Q: How can a binder grip a site where greasy helix and strand surfaces sit beside charged, mostly acidic side chains? The target is a putative quinol monooxygenase from Streptomyces hirsutus, possibly one domain of it, and the binder is a nanobody, numbered sequentially.

Target: MSQMALCVRFTLRDGAGEAFDELVREAAAAVLEREPGTLVYARSEVQGAPNQRLFFELHADRVAFDEN

Starting nanobody: EVQLVESGGGLVQPGGSLRLSCAASGFTLDFYVLAWFRQAPGKEREGVSGISTIDGSTYYADSVKGRFTISSDNAKNTVYLQMNSLRPEDTAVYYCARGYLGRFSIRRESRYFYWGKGTLVTVSS

Computed backbone of the complex, before any changes:
């Protein structure tokens, strides 16, 4: 059994960072409540690159990953 | 406020074609997964097709592969479902739904938090 991950780097247009961050916050609340097999749904800022975000999902196994 | 408005449903003969539209408002299609679901009378709602607007990836239920095509026009904030070779079994209310970015699946409704009211497609002689 292996955990499954998704990692995506977004380059956002100027001024879109706050909207993107709020979208992920809203989504994370809903996803983590509804999907016990989804362990991480989150984003991170990139040091020195204010228009970039790293986005992460971590799933408990392939079954959890495939169910979505 | 987020809204999804479906259109293009109607009565069509078997073998015919219809194109459904889902007009989105209250958000842009930049960072979302959009999908079509359908529900026939007396049946559970099922996923039909989906598209990730991030990279254009598309997904189809096995029952519609080769007959249905999903696409998006981000400039018009609209997602389309082209339905060809329609069968009586395709009769259903078709719903457009928005999910958040991330791992995409049309097998479950859990990632789709905003739904349109649906458009009826009837395939009958």
């Amino acid at each position: 059994m292996s955990q499954m991950a998704l990692c995506v780097r977004f380059t956002l247009r100027d001024g879109a960072g706050e909207a993107f961050d709020e979208l992920v916050r809203e989504a994370a609340a809903a996803v983590l409540e509804r999907e016990p097999g989804t362990l991480v749904y989150a984003r991170s800022e990139v040091q020195g690159a204010p228009n970039q975000r790293l986005f992460f999902e971590l799933h408990a196994d392939r079954v959890a990953f495939d169910e979505n | 406020e987020v809204q999804l408005v479906e259109s293009g449903g109607g009565l069509v003969q078997p073998g015919g074609s219809l194109r459904l539209s889902c007009a989105a408002s209250g958000f842009t299609l930049d960072f979302y997964v959009l999908a079509w679901f359908r529900q026939a009378p007396g049946k559970e709602r099922e996923g039909v097709s989906g598209i990730s607007t991030i990279d254009g990836s598309t997904y189809y239920a096995d029952s519609v592969k080769g007959r249905f095509t999903i696409s998006s026009d981000n400039a018009k904030n609209t997602v389309y479902l082209q339905m060809n070779s329609l069968r009586p079994e395709d009769t259903a209310v078709y719903y457009c739904a928005r999910g958040y970015l991330g791992r995409f699946s049309i097998r479950r409704e859990s990632r789709y938090f905003y739904w349109g009211k649906g458009t009826l497609v009837t395939v009958s002689s």

A: It has to cover nonpolar surface without leaving buried charges unpaired. All structures and outcomes here come from computation, not measurement. Each variant is compared with the parent sequence, meaning the best design so far.

Q: The binder's Tyr100, in CDR3, lies against the target's Leu23, Glu26 and Ala27 and hydrogen-bonds to Glu26. Does mutating tyrosine 100 to aspartate compromise predicted recognition?

A: Yes, predicted recognition is compromised, and no reliable binding geometry emerges. Aspartate probably covers too little of the helix and brings a negative charge near Glu26.

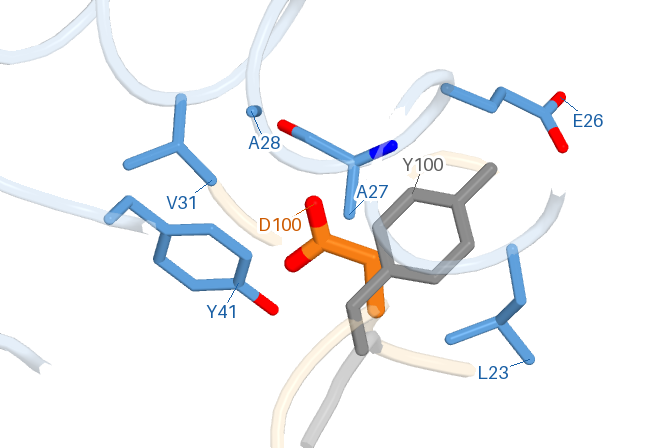
Tyrosine 100 to aspartate, overlaid on the parent pose near Leu23, Glu26 and Ala27, with the old side chain gray, the new one orange and target residues blue. The close-ups each come from a single predicted structure, whose polar contacts are dashed; the description keeps to bonds found in a majority of the models.

Q: The binder's Asp30, in CDR1, forms a salt bridge with the target's Arg13. True or false: aspartate 30 to tyrosine, with tyrosine 100 to asparagine, strengthens predicted binding.

A: False; modelled binding gets weaker, and the nanobody's placement is uncertain. Losing either the salt bridge or the ring at 100 could be responsible.

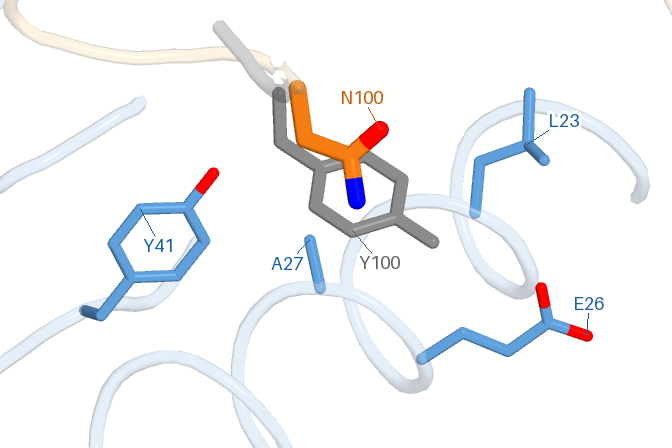
Tyrosine 100 to asparagine, near the target's Leu23, Glu26, Ala27 and Tyr41.

Q: The binder's Arg103 rests on the target's Phe65, and its backbone hydrogen-bonds to Glu57. What would you anticipate from arginine 103 to phenylalanine with tyrosine 100 to lysine?

A: A predicted decline, with no dependable docking. Lysine might seem to suit Glu26, but it lacks a flat packing face, while phenylalanine removes a positive charge from acidic surroundings. Either could matter.

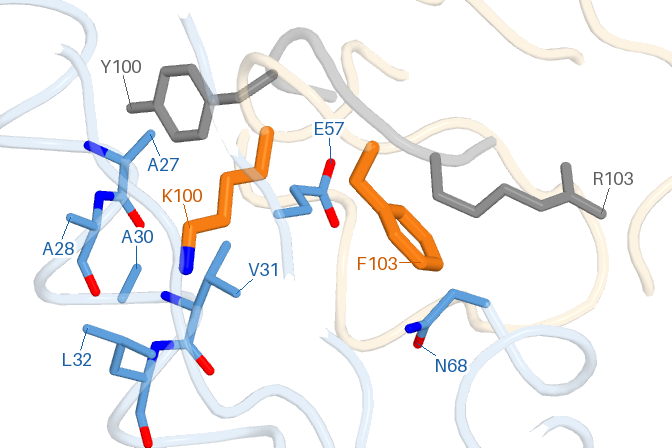
Tyrosine 100 to lysine and arginine 103 to phenylalanine, overlaid on the parent pose near Ala27, Val31 and Glu57.

Q: The binder's Ser110 hydrogen-bonds to the target's Glu35. Rate serine 110 to glycine as positive, negative or null for predicted affinity.

A: Null, most likely, in the prediction, so serine stays. Glycine only grazes the target's Arg34. The binder's Arg111 stops packing against Glu35, while its Arg103 gains contact with Asn68. The serine's hydrogen bond appears dispensable.

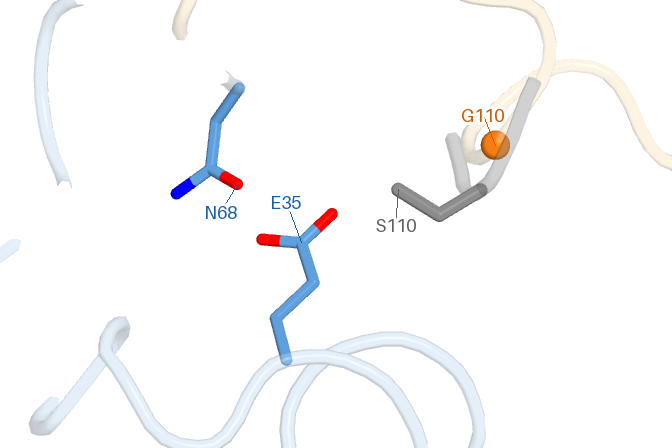
Serine 110 to glycine, with the target's Glu35 and Asn68.

Q: The binder's Ile54, in CDR2, touches the target's Phe10. Its Arg111 lies against Val31 and Glu35 and forms salt bridges with Glu35 and Glu57. Do isoleucine 54 to valine and arginine 111 to glutamate make it stickier in the model?

A: No, it is predicted to be less sticky, with no settled orientation. Repulsion between glutamates is the likely cause, although the shorter valine may contribute.

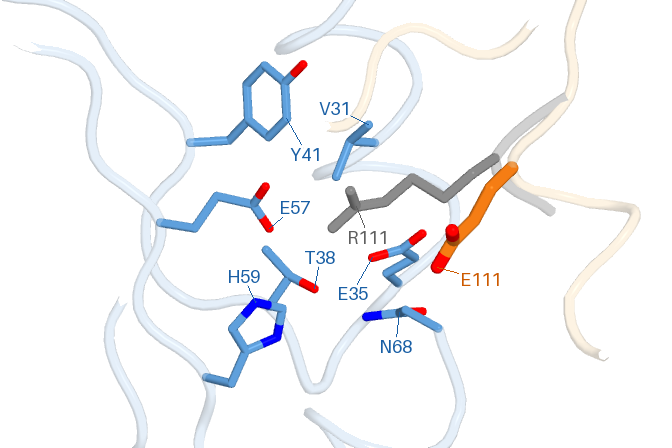
Arginine 111 to glutamate, overlaid on the parent pose near Val31, Glu35 and Glu57.

Q: Returning to the binder's contacts with the Leu23 helix and Phe65, does tyrosine 100 to aspartate with arginine 103 to leucine compromise predicted recognition?

A: Yes, it is computed to suffer, and the arrangement is unreliable. Aspartate alone already does this, so little can be said about leucine except that it offers no rescue.

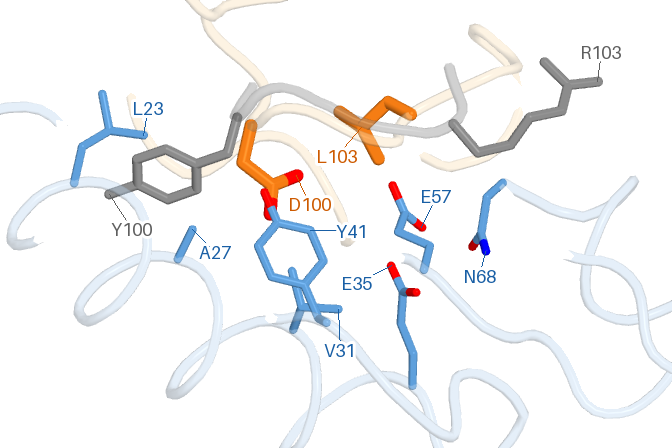
Tyrosine 100 to aspartate and arginine 103 to leucine, overlaid on the parent pose near Leu23, Ala27 and Glu57.

Q: The binder's Ser105 just brushes the target's Asp66 and Asn68. True or false: serine 105 to leucine, with the salt-bridging arginine 111 to isoleucine, strengthens predicted binding.

A: False; expected binding weakens, and the complex is poorly defined. Isoleucine cannot pair with the target's glutamates, and leucine may be ill suited to its polar neighbours.

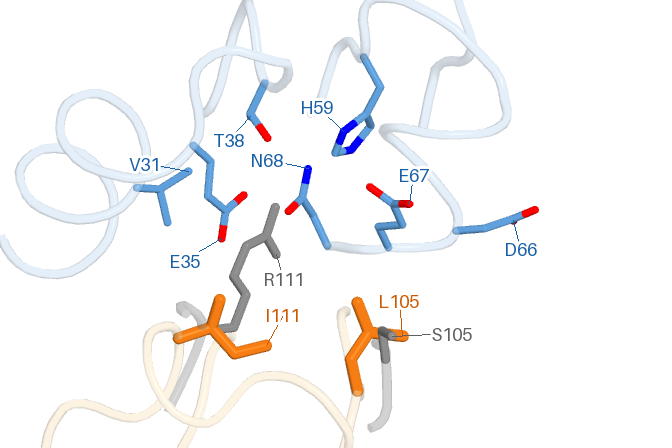
Serine 105 to leucine and arginine 111 to isoleucine, near the target's Val31, Glu35, Asp66 and Asn68.

Q: The binder's Tyr32 leans on the target's Leu23. What would you anticipate from tyrosine 32 to methionine?

A: Essentially no predicted change, so tyrosine stays. Methionine makes no lasting target contact, and the binder's Arg103 picks up Asp66. This ring seems to contribute little.

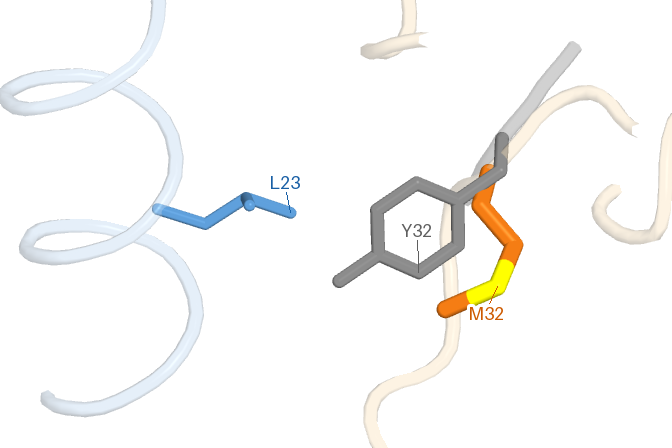
Tyrosine 32 to methionine, beside the target's Leu23.

Q: At the binder positions by Asp66 and Glu35 again, how do you rate serine 105 to leucine with arginine 111 to proline for predicted affinity?

A: Negative, most likely; the model finds no trustworthy fit. Proline removes the charge and may distort the loop. Every replacement of Arg111 so far accompanies another mutation, so its importance remains an inference.

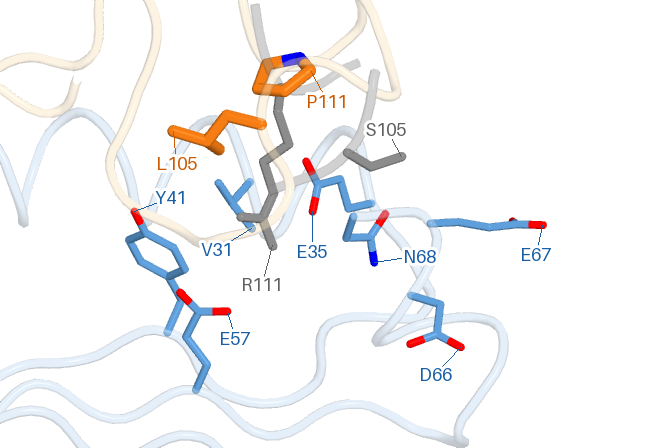
Serine 105 to leucine and arginine 111 to proline, near the target's Glu35, Glu57 and Asp66.

Q: The binder's Phe31 contacts the target's Leu12 and Phe20. Its Leu101 contacts Phe10, Phe20, Leu23 and Phe55, with a backbone hydrogen bond to Tyr41. Do phenylalanine 31 to isoleucine and leucine 101 to proline make it stickier in the model?

A: Yes, it is predicted to be stickier, and this becomes the parent sequence. Ile31 sits against Ala19, Phe20 and Leu23. Pro101 keeps Phe20, Leu23 and the Tyr41 bond but gives up Phe10 and Phe55. The binder's Ile54 also reaches Phe20, and its Arg111 reaches Tyr41. Compact side chains may seat better here, and proline may stiffen CDR3, but this variant cannot separate the mutations.

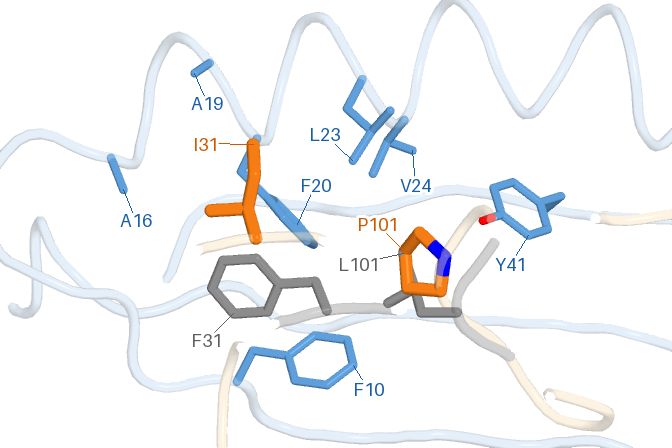
Phenylalanine 31 to isoleucine and leucine 101 to proline, with the target's Ala19, Phe20, Leu23 and Tyr41.

Q: The binder's Tyr32 and Tyr100 both touch the target's Leu23. Does tyrosine 32 to asparagine with tyrosine 100 to histidine compromise predicted recognition?

A: Yes, modelled recognition worsens. Asn32 hardly reaches Leu23. His100 touches Leu23, Ala27 and Tyr41 and hydrogen-bonds to Tyr41, leaving Glu26 to bond with the binder's Tyr114. Ile31 loses Leu23 and Ile54 loses Phe20, suggesting that the smaller, more polar pair loosens the hydrophobic cluster.

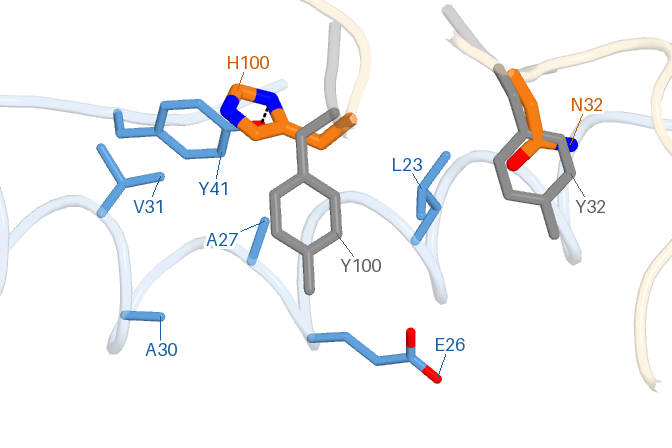
Tyrosine 32 to asparagine and tyrosine 100 to histidine, near the target's Leu23, Ala27 and Tyr41.

Q: The binder's Phe113 rests against the target's Ala30 and Arg34. True or false: phenylalanine 113 to histidine strengthens predicted binding.

A: True, computed binding improves, and histidine joins the parent sequence. Yet His113 has no persistent target contact, and hydrogen bonds vanish between the binder's Arg107 and the Asp66 backbone and between its Ser110 and Glu35. The contacts do not explain the gain.

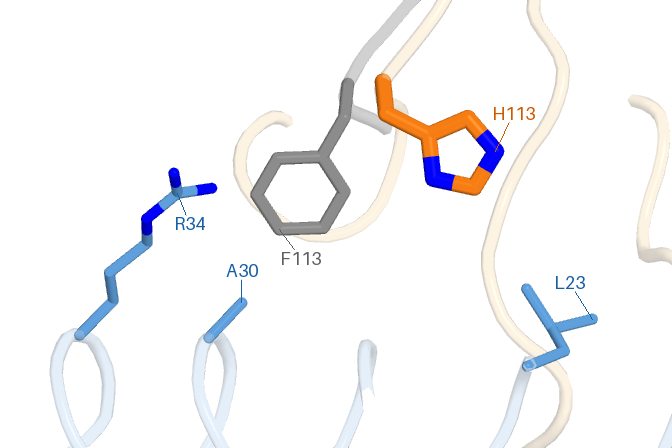
Phenylalanine 113 to histidine, with the target's Leu23, Ala30 and Arg34.

Q: The binder's Ser105 now only skims the target's Asn68. What would you anticipate from serine 105 to aspartate?

A: A predicted decline. Asp105 lightly touches the target's Asp66, and the binder's Ser110 loses a backbone hydrogen bond to Arg34. An added negative charge is probably unwelcome beside Asp66 and Glu67.

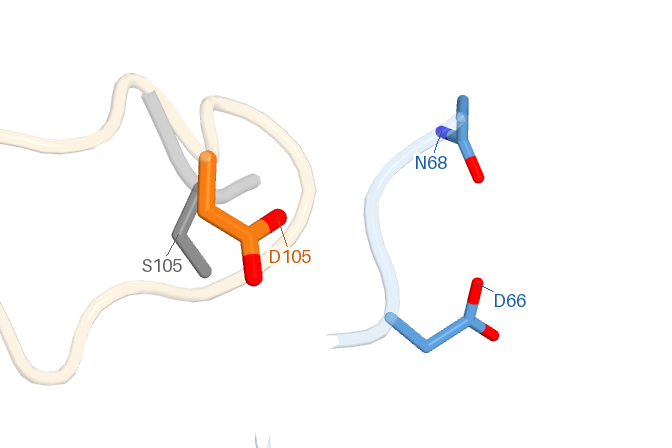
Serine 105 to aspartate, near the target's Asp66 and Asn68.

Q: The binder's Tyr100 now covers the target's Leu23, Glu26, Ala27 and Ala30. Rate tyrosine 100 to asparagine, on its own, for predicted affinity.

A: Negative, most likely, by the prediction. Asn100 retains only Leu23 and Ala27. The binder's Asp30 gains packing against Arg13, but its Ser110 loses the backbone bond to Arg34. Since even a neutral replacement falls short, the large ring's coverage seems to matter.

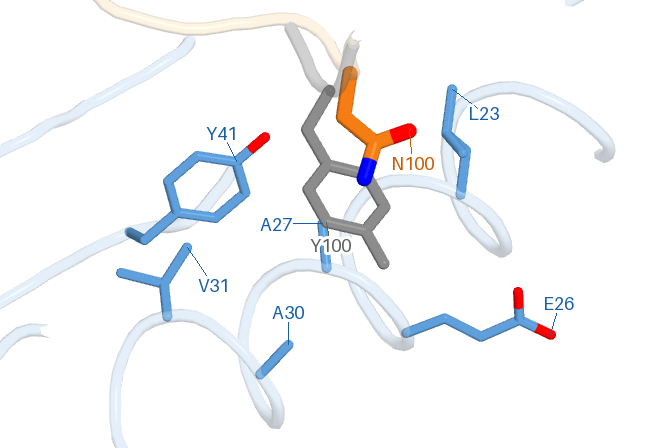
Tyrosine 100 to asparagine, near the target's Leu23, Glu26, Ala27 and Ala30.

Q: The binder's Arg103 touches Phe65 and hydrogen-bonds to that residue's backbone, while its own backbone bonds to Glu57. Ser105 still skims Asn68. Do arginine 103 to lysine and serine 105 to glycine make it stickier in the model?

A: Yes, it is expected to be stickier, and both enter the parent sequence. Lys103 keeps those hydrogen bonds, adds one to the Asn68 backbone, and lies against the target's Leu6, Glu57, Phe65 and Asn68. Gly105 remains marginal, while the binder's Arg108 gains a salt bridge with Glu67. Slimmer lysine may fit better, or glycine may let the loop adjust; neither is tested alone.

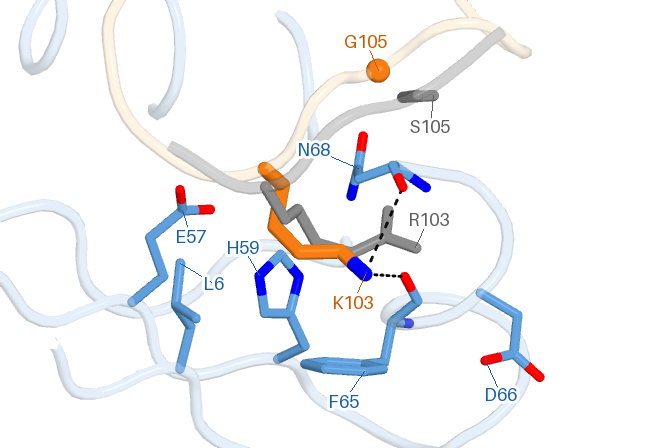
Arginine 103 to lysine and serine 105 to glycine, with the target's Leu6, Glu57, Phe65 and Asn68.

Q: The binder's Ile31 nestles against the target's Ala19, Phe20 and Leu23. Does reverting isoleucine 31 to phenylalanine compromise predicted recognition?

A: Yes, the predicted loss is large. Phe31 keeps Phe20 and Leu23 but not Ala19. The binder's Ile54 loses Leu12 and Phe20, and its Lys103 loses Leu6. The bulkier ring probably displaces neighbouring contacts, so isoleucine matters in its own right in this background.

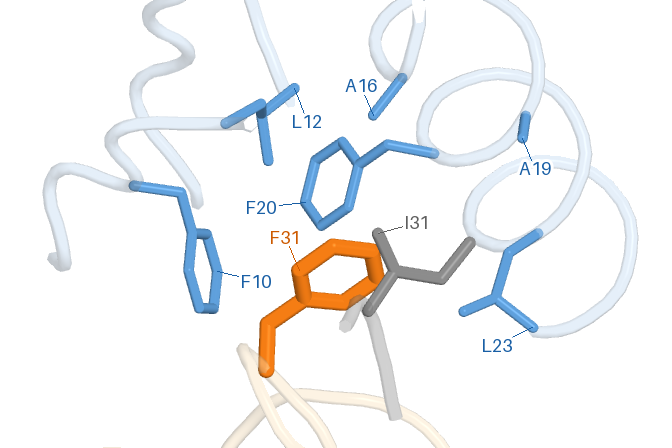
Isoleucine 31 to phenylalanine, near the target's Leu12, Ala19, Phe20 and Leu23.

Q: Which design comes out best overall?

A: The one carrying Ile31, Pro101, Lys103, Gly105 and His113. It is predicted to bind far better than the start, with moderate confidence in the interface.

Final nanobody: EVQLVESGGGLVQPGGSLRLSCAASGFTLDIYVLAWFRQAPGKEREGVSGISTIDGSTYYADSVKGRFTISSDNAKNTVYLQMNSLRPEDTAVYYCARGYPGKFGIRRESRYHYWGKGTLVTVSS

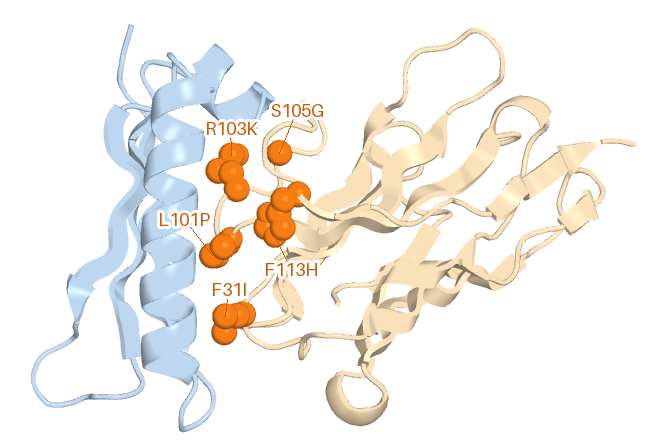
The final complex, with the target pale blue, the binder pale orange and side chains that differ from the start as orange spheres.

Q: What does this target want from a binder?

A: The predictions favor a snug hydrophobic cluster around the target's Phe20 and Leu23, built from the binder's Ile31, Ile54 and Pro101, with the large ring of Tyr100 along the helix. They favor positive side chains on the acidic side: Arg111 for Glu35 and Glu57, Arg108 for Glu67, and Lys103 reaching the backbone of Phe65 and Asn68. The binder's Asp30 pairs with Arg13. Positions 32 and 110 look more tolerant, and histidine is preferred to phenylalanine at 113 for unclear reasons. The predictions argue against phenylalanine at 31 in the final design, smaller polar or charged residues at 100, aspartate at 105 and, less certainly, giving up the positive charge at 103 or 111.